# Tuning a minibinder against an RTX toxin-activating acyltransferase

The target is an RTX toxin-activating lysine-acyltransferase from Rhodospirillales.

Target sequence: MTSAQNTETTAQQEQPGPVEMLGQISWLMMQSPAHKHFFYADAEWLIMPALIQKQFRVFRKDGQPVAYASWAHLNEEAEQRIMQGIIRLKPSEWNAGDRLWLIDLVAPFGGEEEILQQLREQVFKEEKIKTLQPAPDGNGMAVVEW

Starting binder: RRIVEIMNFTEEEREELVREIRRLMRRRIRRIVRRNGGNDDDLRRRLERHFERILRELGSLLALYYFFSSLQ

Every structure and every shift in binding described here comes from prediction, not measurement.

## The strand and the third helix

The first candidate is R2M/Y65G. In the binder's strand, R2 pairs backbones with target E145 and forms a salt bridge to it, while Y65, in the third helix, rests on target G85. By the model, the mutant is less likely to bind, and it has no reliable placement. Losing the charge pair could matter, as could putting flexible glycine in a helix. The starting design remains the current lead.

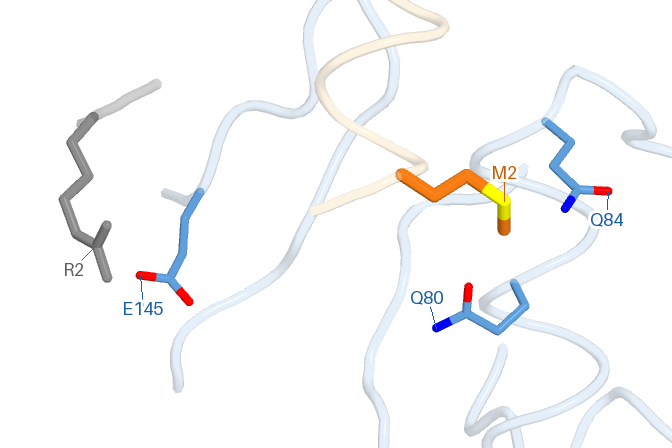
R2M overlaid on the starting pose, with the old side chain in gray, the new one in orange and target Q80, Q84 and E145 in blue. Throughout, dashed lines are the polar contacts of just the one model drawn; some don't hold up in repeat predictions, and the text doesn't count them.

N8D/Y66N changes strand residue N8, which grazes target D137, N139 and G140, and third-helix Y66, which lies against target A34, F38 and I87 and hydrogen-bonds to D104. Predicted binding becomes less likely. The model cannot place this binder with confidence either, but asparagine is plausibly too small to replace the ring.

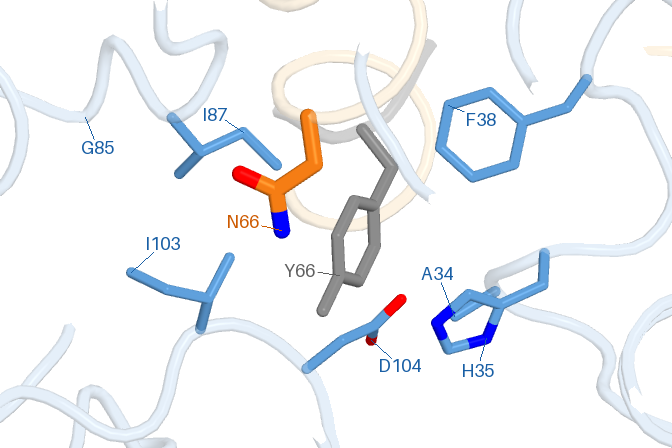
Y66N overlaid on the starting pose, near target A34, F38, I87 and D104.

Next comes N8P/F68R, which alters the same lightly engaged N8 along with F68, a third-helix residue with no lasting target contact. The model finds this candidate far more likely to bind, and it becomes the current lead. R68 hydrogen-bonds to the backbone of target G85, and binder E5 and M7 gain contacts with target M83 and V143, respectively. P8 only brushes the target but may stiffen the strand's end. Either mutation could be responsible.

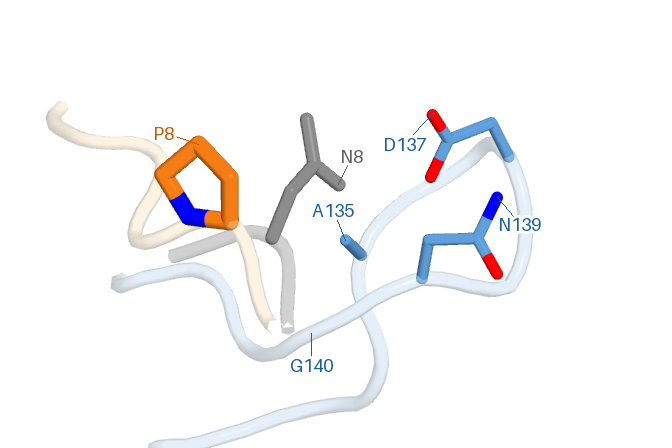
N8P beside target A135, D137, N139 and G140.

P8N/L62F removes that proline, near target N139 and G140, and enlarges third-helix L62, which touches target M141. The pair is less likely to bind, by the model. F62 reaches target I87 and L132 as well as M141, while N8 again skims the loop, so the contacts don't explain the decline.

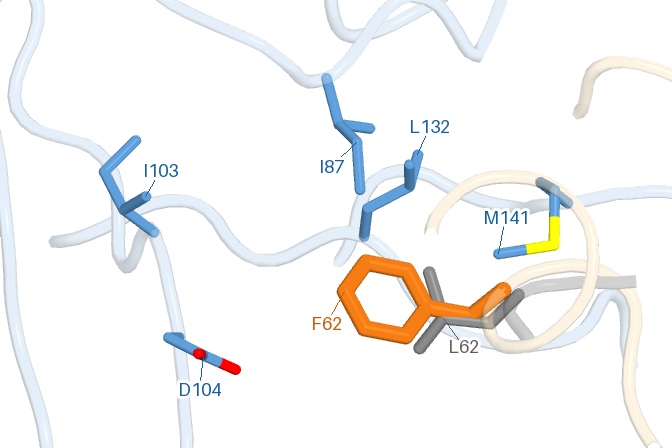
L62F among target I87, L132 and M141.

## The helices and the target's loops

In I54Q/R68Y, the residues replaced are second-helix I54, which leans on target H37, and R68, the partner of target G85. The modelled chance of binding falls sharply. Q54 keeps its contact with H37 and adds a hydrogen bond, but Y68 finds no stable partner, and binder S70 loses its bond to target D42. The missing arginine is the likelier cause.

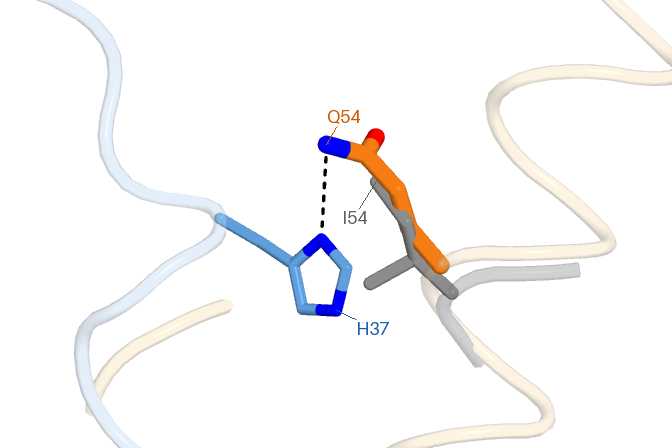
I54Q next to target H37.

R2Q/S69N swaps the arginine paired with target E145 and the third-helix serine that touches target W45 and bonds through its backbone to R88. This candidate comes out less likely to bind in the model. Q2 keeps the backbone pairing without the salt bridge, while N69 hydrogen-bonds to the target backbone at G85, I87 and R88. Those bonds may not repay the lost charge pair or the cost of burying a polar group.

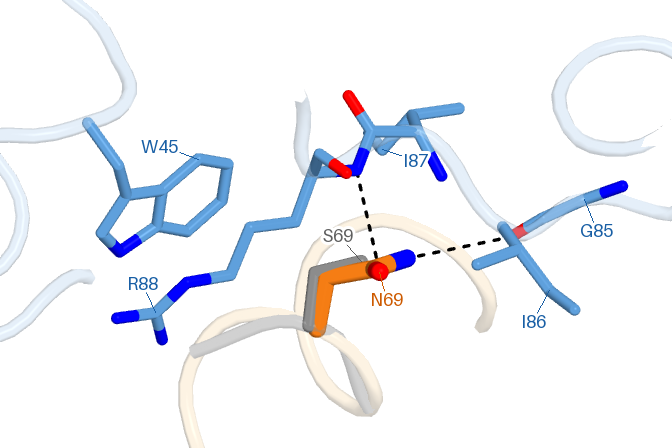
S69N with target W45 and the loop from G85 to R88.

Y66R/R68L changes both Y66, which contacts target F38, I87 and D104, and R68, with its bond to target G85. Binding is predicted to be much less likely. R66 forms a salt bridge with D104 and meets target H35, L46 and I87, but L68 holds on to nothing. Leucine's side chain cannot donate a hydrogen bond, which may be the problem.

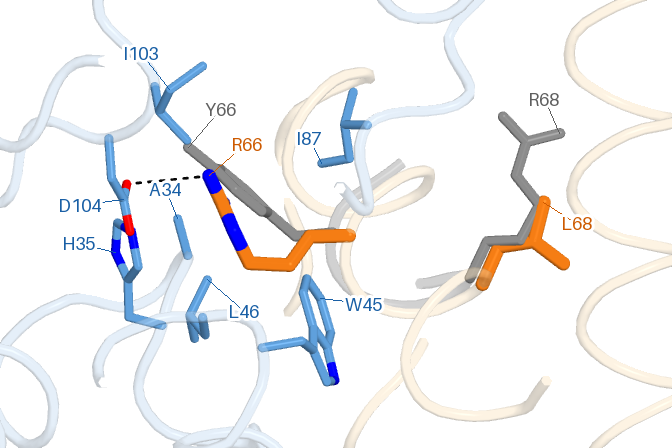
Y66R/R68L with target H35, L46, I87 and D104.

## Strand pairing and the pocket near target F38

V4F/E57H replaces V4, which pairs with target V143 and nestles against V143 and E145, and second-helix E57, which hydrogen-bonds to target H37. The model rates it far less likely to bind and gives no trustworthy arrangement. A bulky ring might disturb the strand pairing, though the histidine could also contribute.

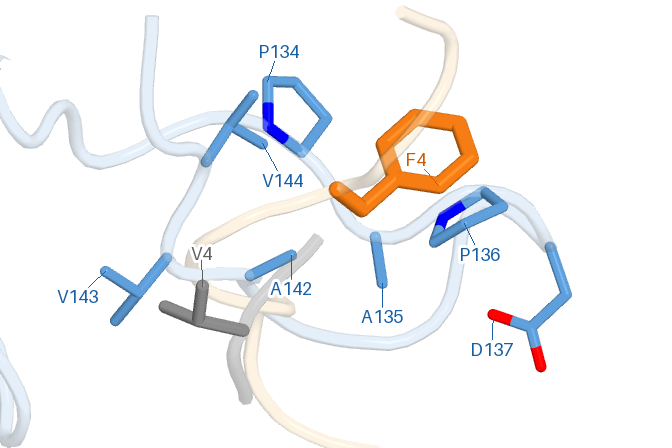
V4F overlaid on the current lead's pose, near target P136, A142, V143 and V144.

With Y66H/R68E, the mutations fall on the tyrosine between target F38 and I87 and the arginine at target G85. The computed likelihood of binding drops steeply, leaving no dependable structure to inspect. Histidine offers less hydrophobic surface than tyrosine, and glutamate cannot donate a hydrogen bond to a backbone carbonyl, so both may hurt.

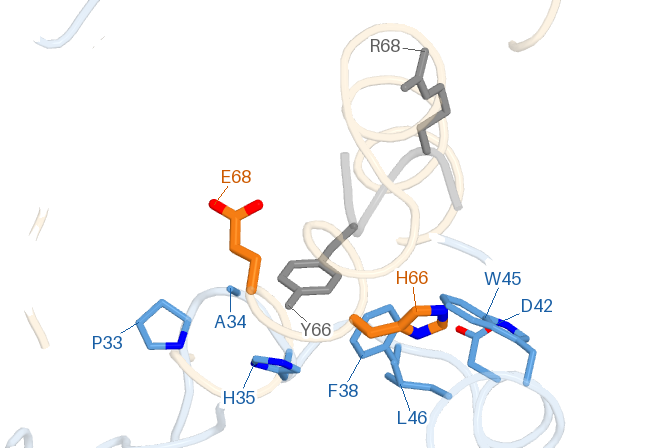
Y66H/R68E overlaid on the current lead's pose, near target H35, F38, D42 and W45.

Y66A/R68Y replaces the same pocket-filling tyrosine and loop-binding arginine. It too is far less likely to bind, by the model. A66 scarcely reaches target F38 and I87, Y68 only grazes target I86, and binder S69 leaves target W45. Binder L62 gains contacts with target L132, Q133 and P134, apparently too little to offset an emptied pocket and a lost hydrogen bond.

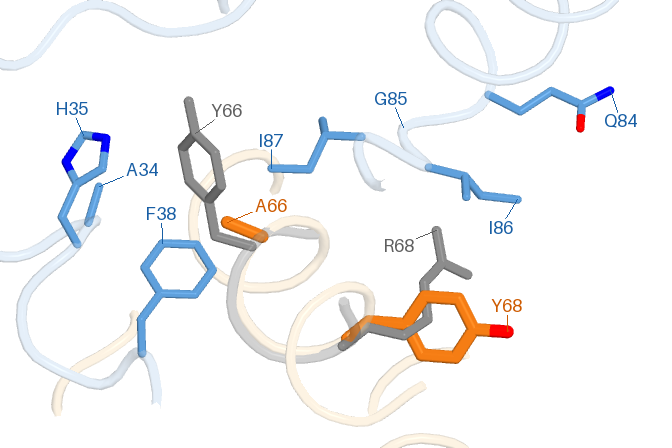
Y66A/R68Y with target F38, G85, I86 and I87.

V4L/Y65K alters the valine lying on target V143 and E145 and the tyrosine that now covers target G85 and M141. The prediction makes binding much less likely. L4 keeps the pairing and adds target K130, but K65 retains only G85, and binder I3 and E5 lose target P136 and M83, respectively. Leucine may suit the strand less than β-branched valine, and lysine lacks tyrosine's broad face.

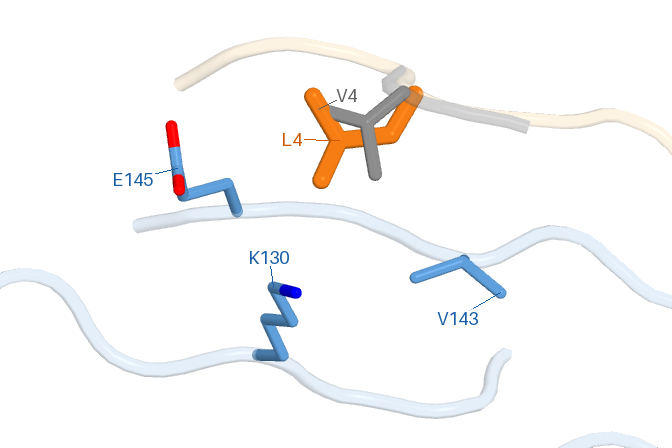
V4L beside target K130, V143 and E145.

Y66R/R68F exchanges the tyrosine bonded to target D104 and returns position 68, bonded to target G85, to its original phenylalanine. By the model, the result is far less likely to bind. R66 keeps target F38 and I87 and makes a salt bridge with D104, whereas F68 has no persistent contact. With the pocket still occupied, suspicion again falls on losing R68.

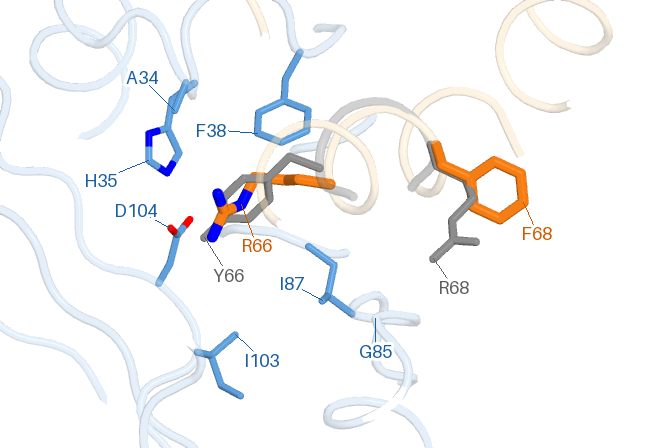
Y66R/R68F with target F38, G85, I87 and D104.

## The patch around target M141 and the neighboring pocket

M7T/F9N changes strand residue M7, which lies across target M83, M141, A142 and V143, and loop residue F9, which rests on target G140. The model judges this pair less likely to bind. T7 keeps only the backbone bond to M141, and N9 hardly engages. Short polar side chains probably leave this greasy patch poorly covered.

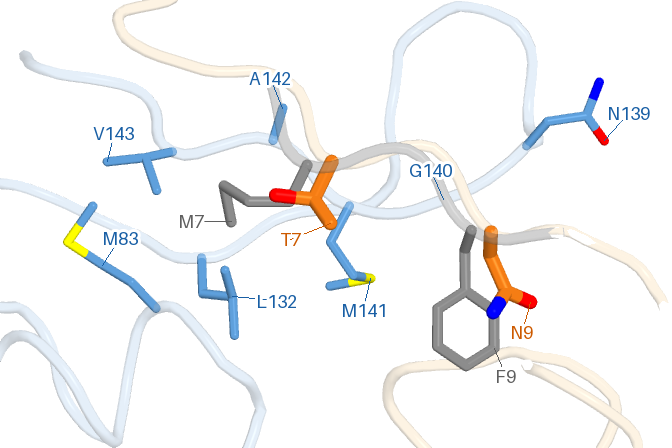
M7T/F9N with target M83, G140, M141, A142 and V143.

In V4K/Y66V, lysine replaces the valine against target V143 and E145, and valine replaces the tyrosine against target F38, I87 and D104. Binding becomes far less likely in the model, which settles on no convincing placement. Valine is short for the pocket and favors strands over helices, so both its arrival at 66 and its departure from 4 could be costly.

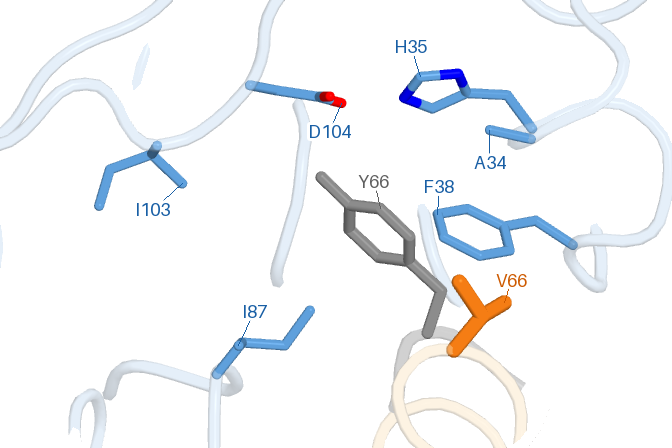
Y66V with target F38, I87, I103 and D104.

L61A/Y66R trims third-helix L61, which touches target G140 and M141, and puts arginine in place of the pocket tyrosine. The candidate is predicted to be about as likely to bind as the current lead, which stays. A61 keeps only G140. R66 sits against target F38 and I87, bonds to the I103 backbone and forms a salt bridge with D104. Arginine thus seems tolerable here, suggesting that the earlier Y66R candidates suffered mainly from losing R68.

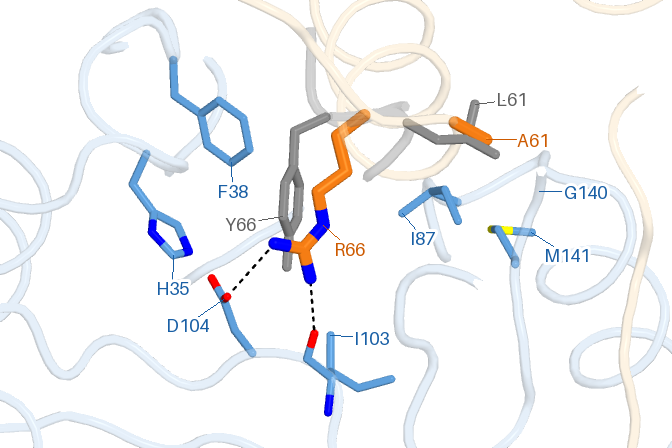
L61A/Y66R with target F38, I87, I103, D104, G140 and M141.

M7L/F9M revisits the methionine spanning target M83 and M141 to V143, and the phenylalanine on target G140. This version is more likely to bind, by the model, and takes over as the current lead. L7 keeps the backbone bond and contacts with M83, M141 and V143, while M9 makes only glancing contact. Binder I6 gains target P136, and binder Y66 gains target L46 but loses its D104 bond. Binder L62 and Y65 both leave M141. Leucine may cover the patch with less flexibility than methionine, though these mixed changes single out neither mutation.

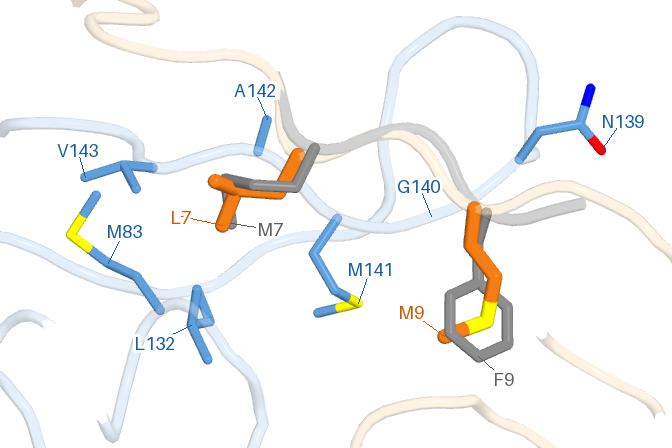
M7L/F9M with target M83, N139, G140, M141 and V143.

L7V/Y65G shortens that leucine on target M83, M141 and V143 and removes the ring now touching target G85 and I87. The modelled likelihood of binding plunges. V7 holds only M141, G65 barely meets G85, and binder Y66 shifts from target L46 and I103 toward A34 and H35. Both mutated positions seem to need more reach, and glycine may also loosen the helix.

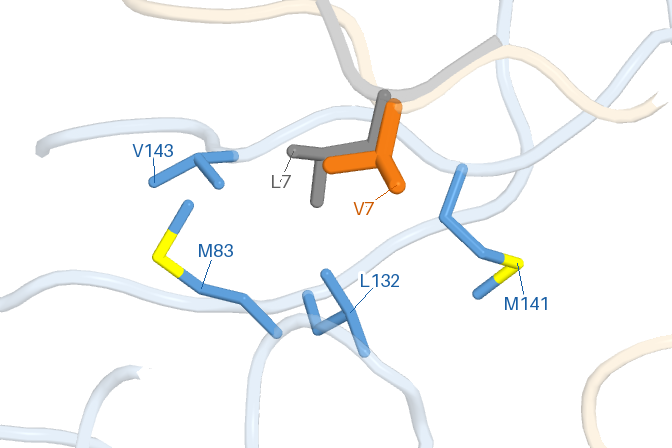
L7V with target M83, L132, M141 and V143.

## The surface around target W45 and I87

Y65K/S69D puts charges in place of Y65, on target G85 and I87, and S69, on target W45. The model considers it much less likely to bind. K65 loses I87, and D69 gives up W45 for contacts and hydrogen bonds with target I87 and R88. As with S69N, extra polar bonds accompany a poorer result, perhaps because stripping water from these groups is costly.

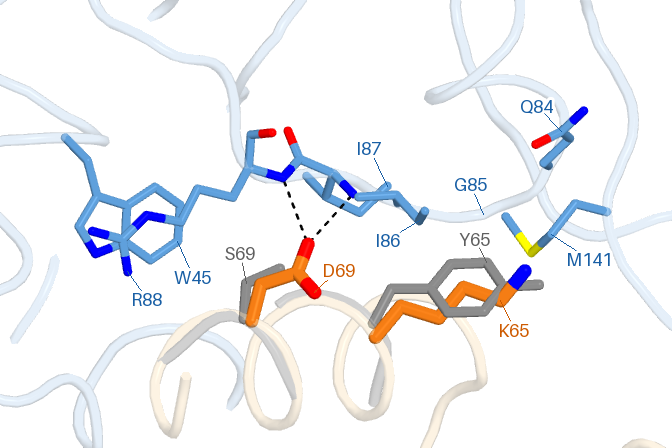
Y65K/S69D with target W45, G85, I87 and R88.

I3L/Y66W changes strand residue I3, which touches target P136, and Y66, which now contacts target F38, L46 and I87 and bonds to the I103 backbone. By the model, this candidate is more likely to bind, making it the current lead. L3 only skims the target, but W66 fits against target F38, W45, L46, I87, I103 and D104, and binder S69 picks up target R88. The larger ring probably fills the pocket better, although its effect is not separated from that of I3L.

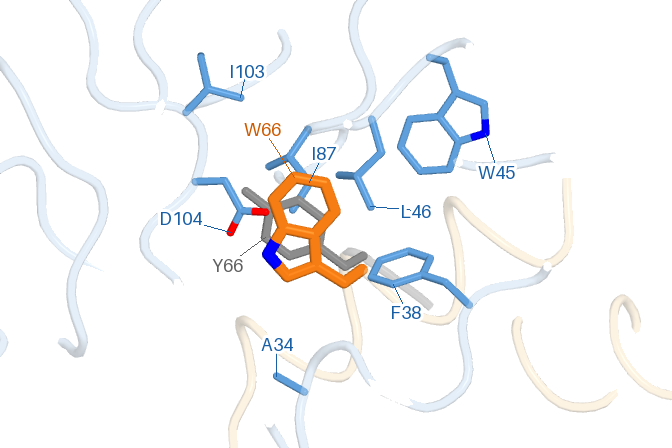
Y66W among target F38, W45, L46, I87, I103 and D104.

## The whole interface

The best design carries I3L/M7L/N8P/F9M/Y66W/F68R. It is predicted to be far more likely to bind than the start, and its interface is modelled with confidence.

Final binder: RRLVEILPMTEEEREELVREIRRLMRRRIRRIVRRNGGNDDDLRRRLERHFERILRELGSLLALYWFRSSLQ

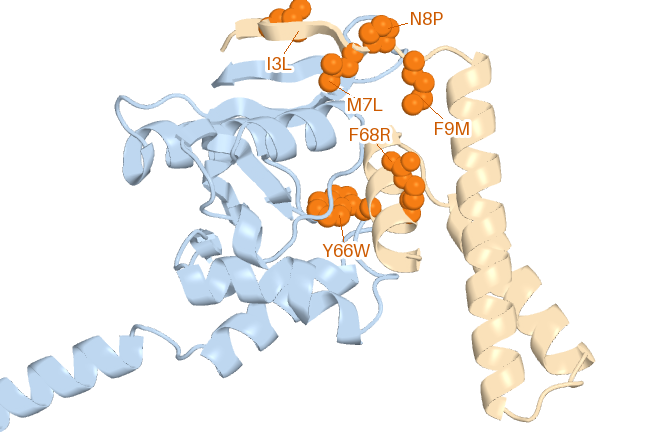
The final complex, with the target in pale blue, the binder in pale orange and side chains that differ from the start as orange spheres.

The predictions favor a binder strand that pairs with target M141, V143 and E145. It has arginine at 2 for the salt bridge, compact valine at 4 and, at 7, a hydrophobic side chain long enough to reach target M83. Proline at 8 may help set its shape.

On the binder's third helix, they favor a large side chain at 66, with tryptophan in the best design and arginine apparently tolerated. They also favor arginine at 68 to bond with the target's G85 backbone, an aromatic ring at 65 and a small serine at 69. Binder R28 and F51 cover target F39, while binder I54 and E57 meet target H37, though their importance is less clear.

Because the mutations come in pairs, each preference is an inference. Still, the predictions argue against removing R68, putting small residues at 7 or 66, replacing V4, or swapping Y65 for glycine or lysine. Extra polar contacts alone are no sign of better predicted binding to this target.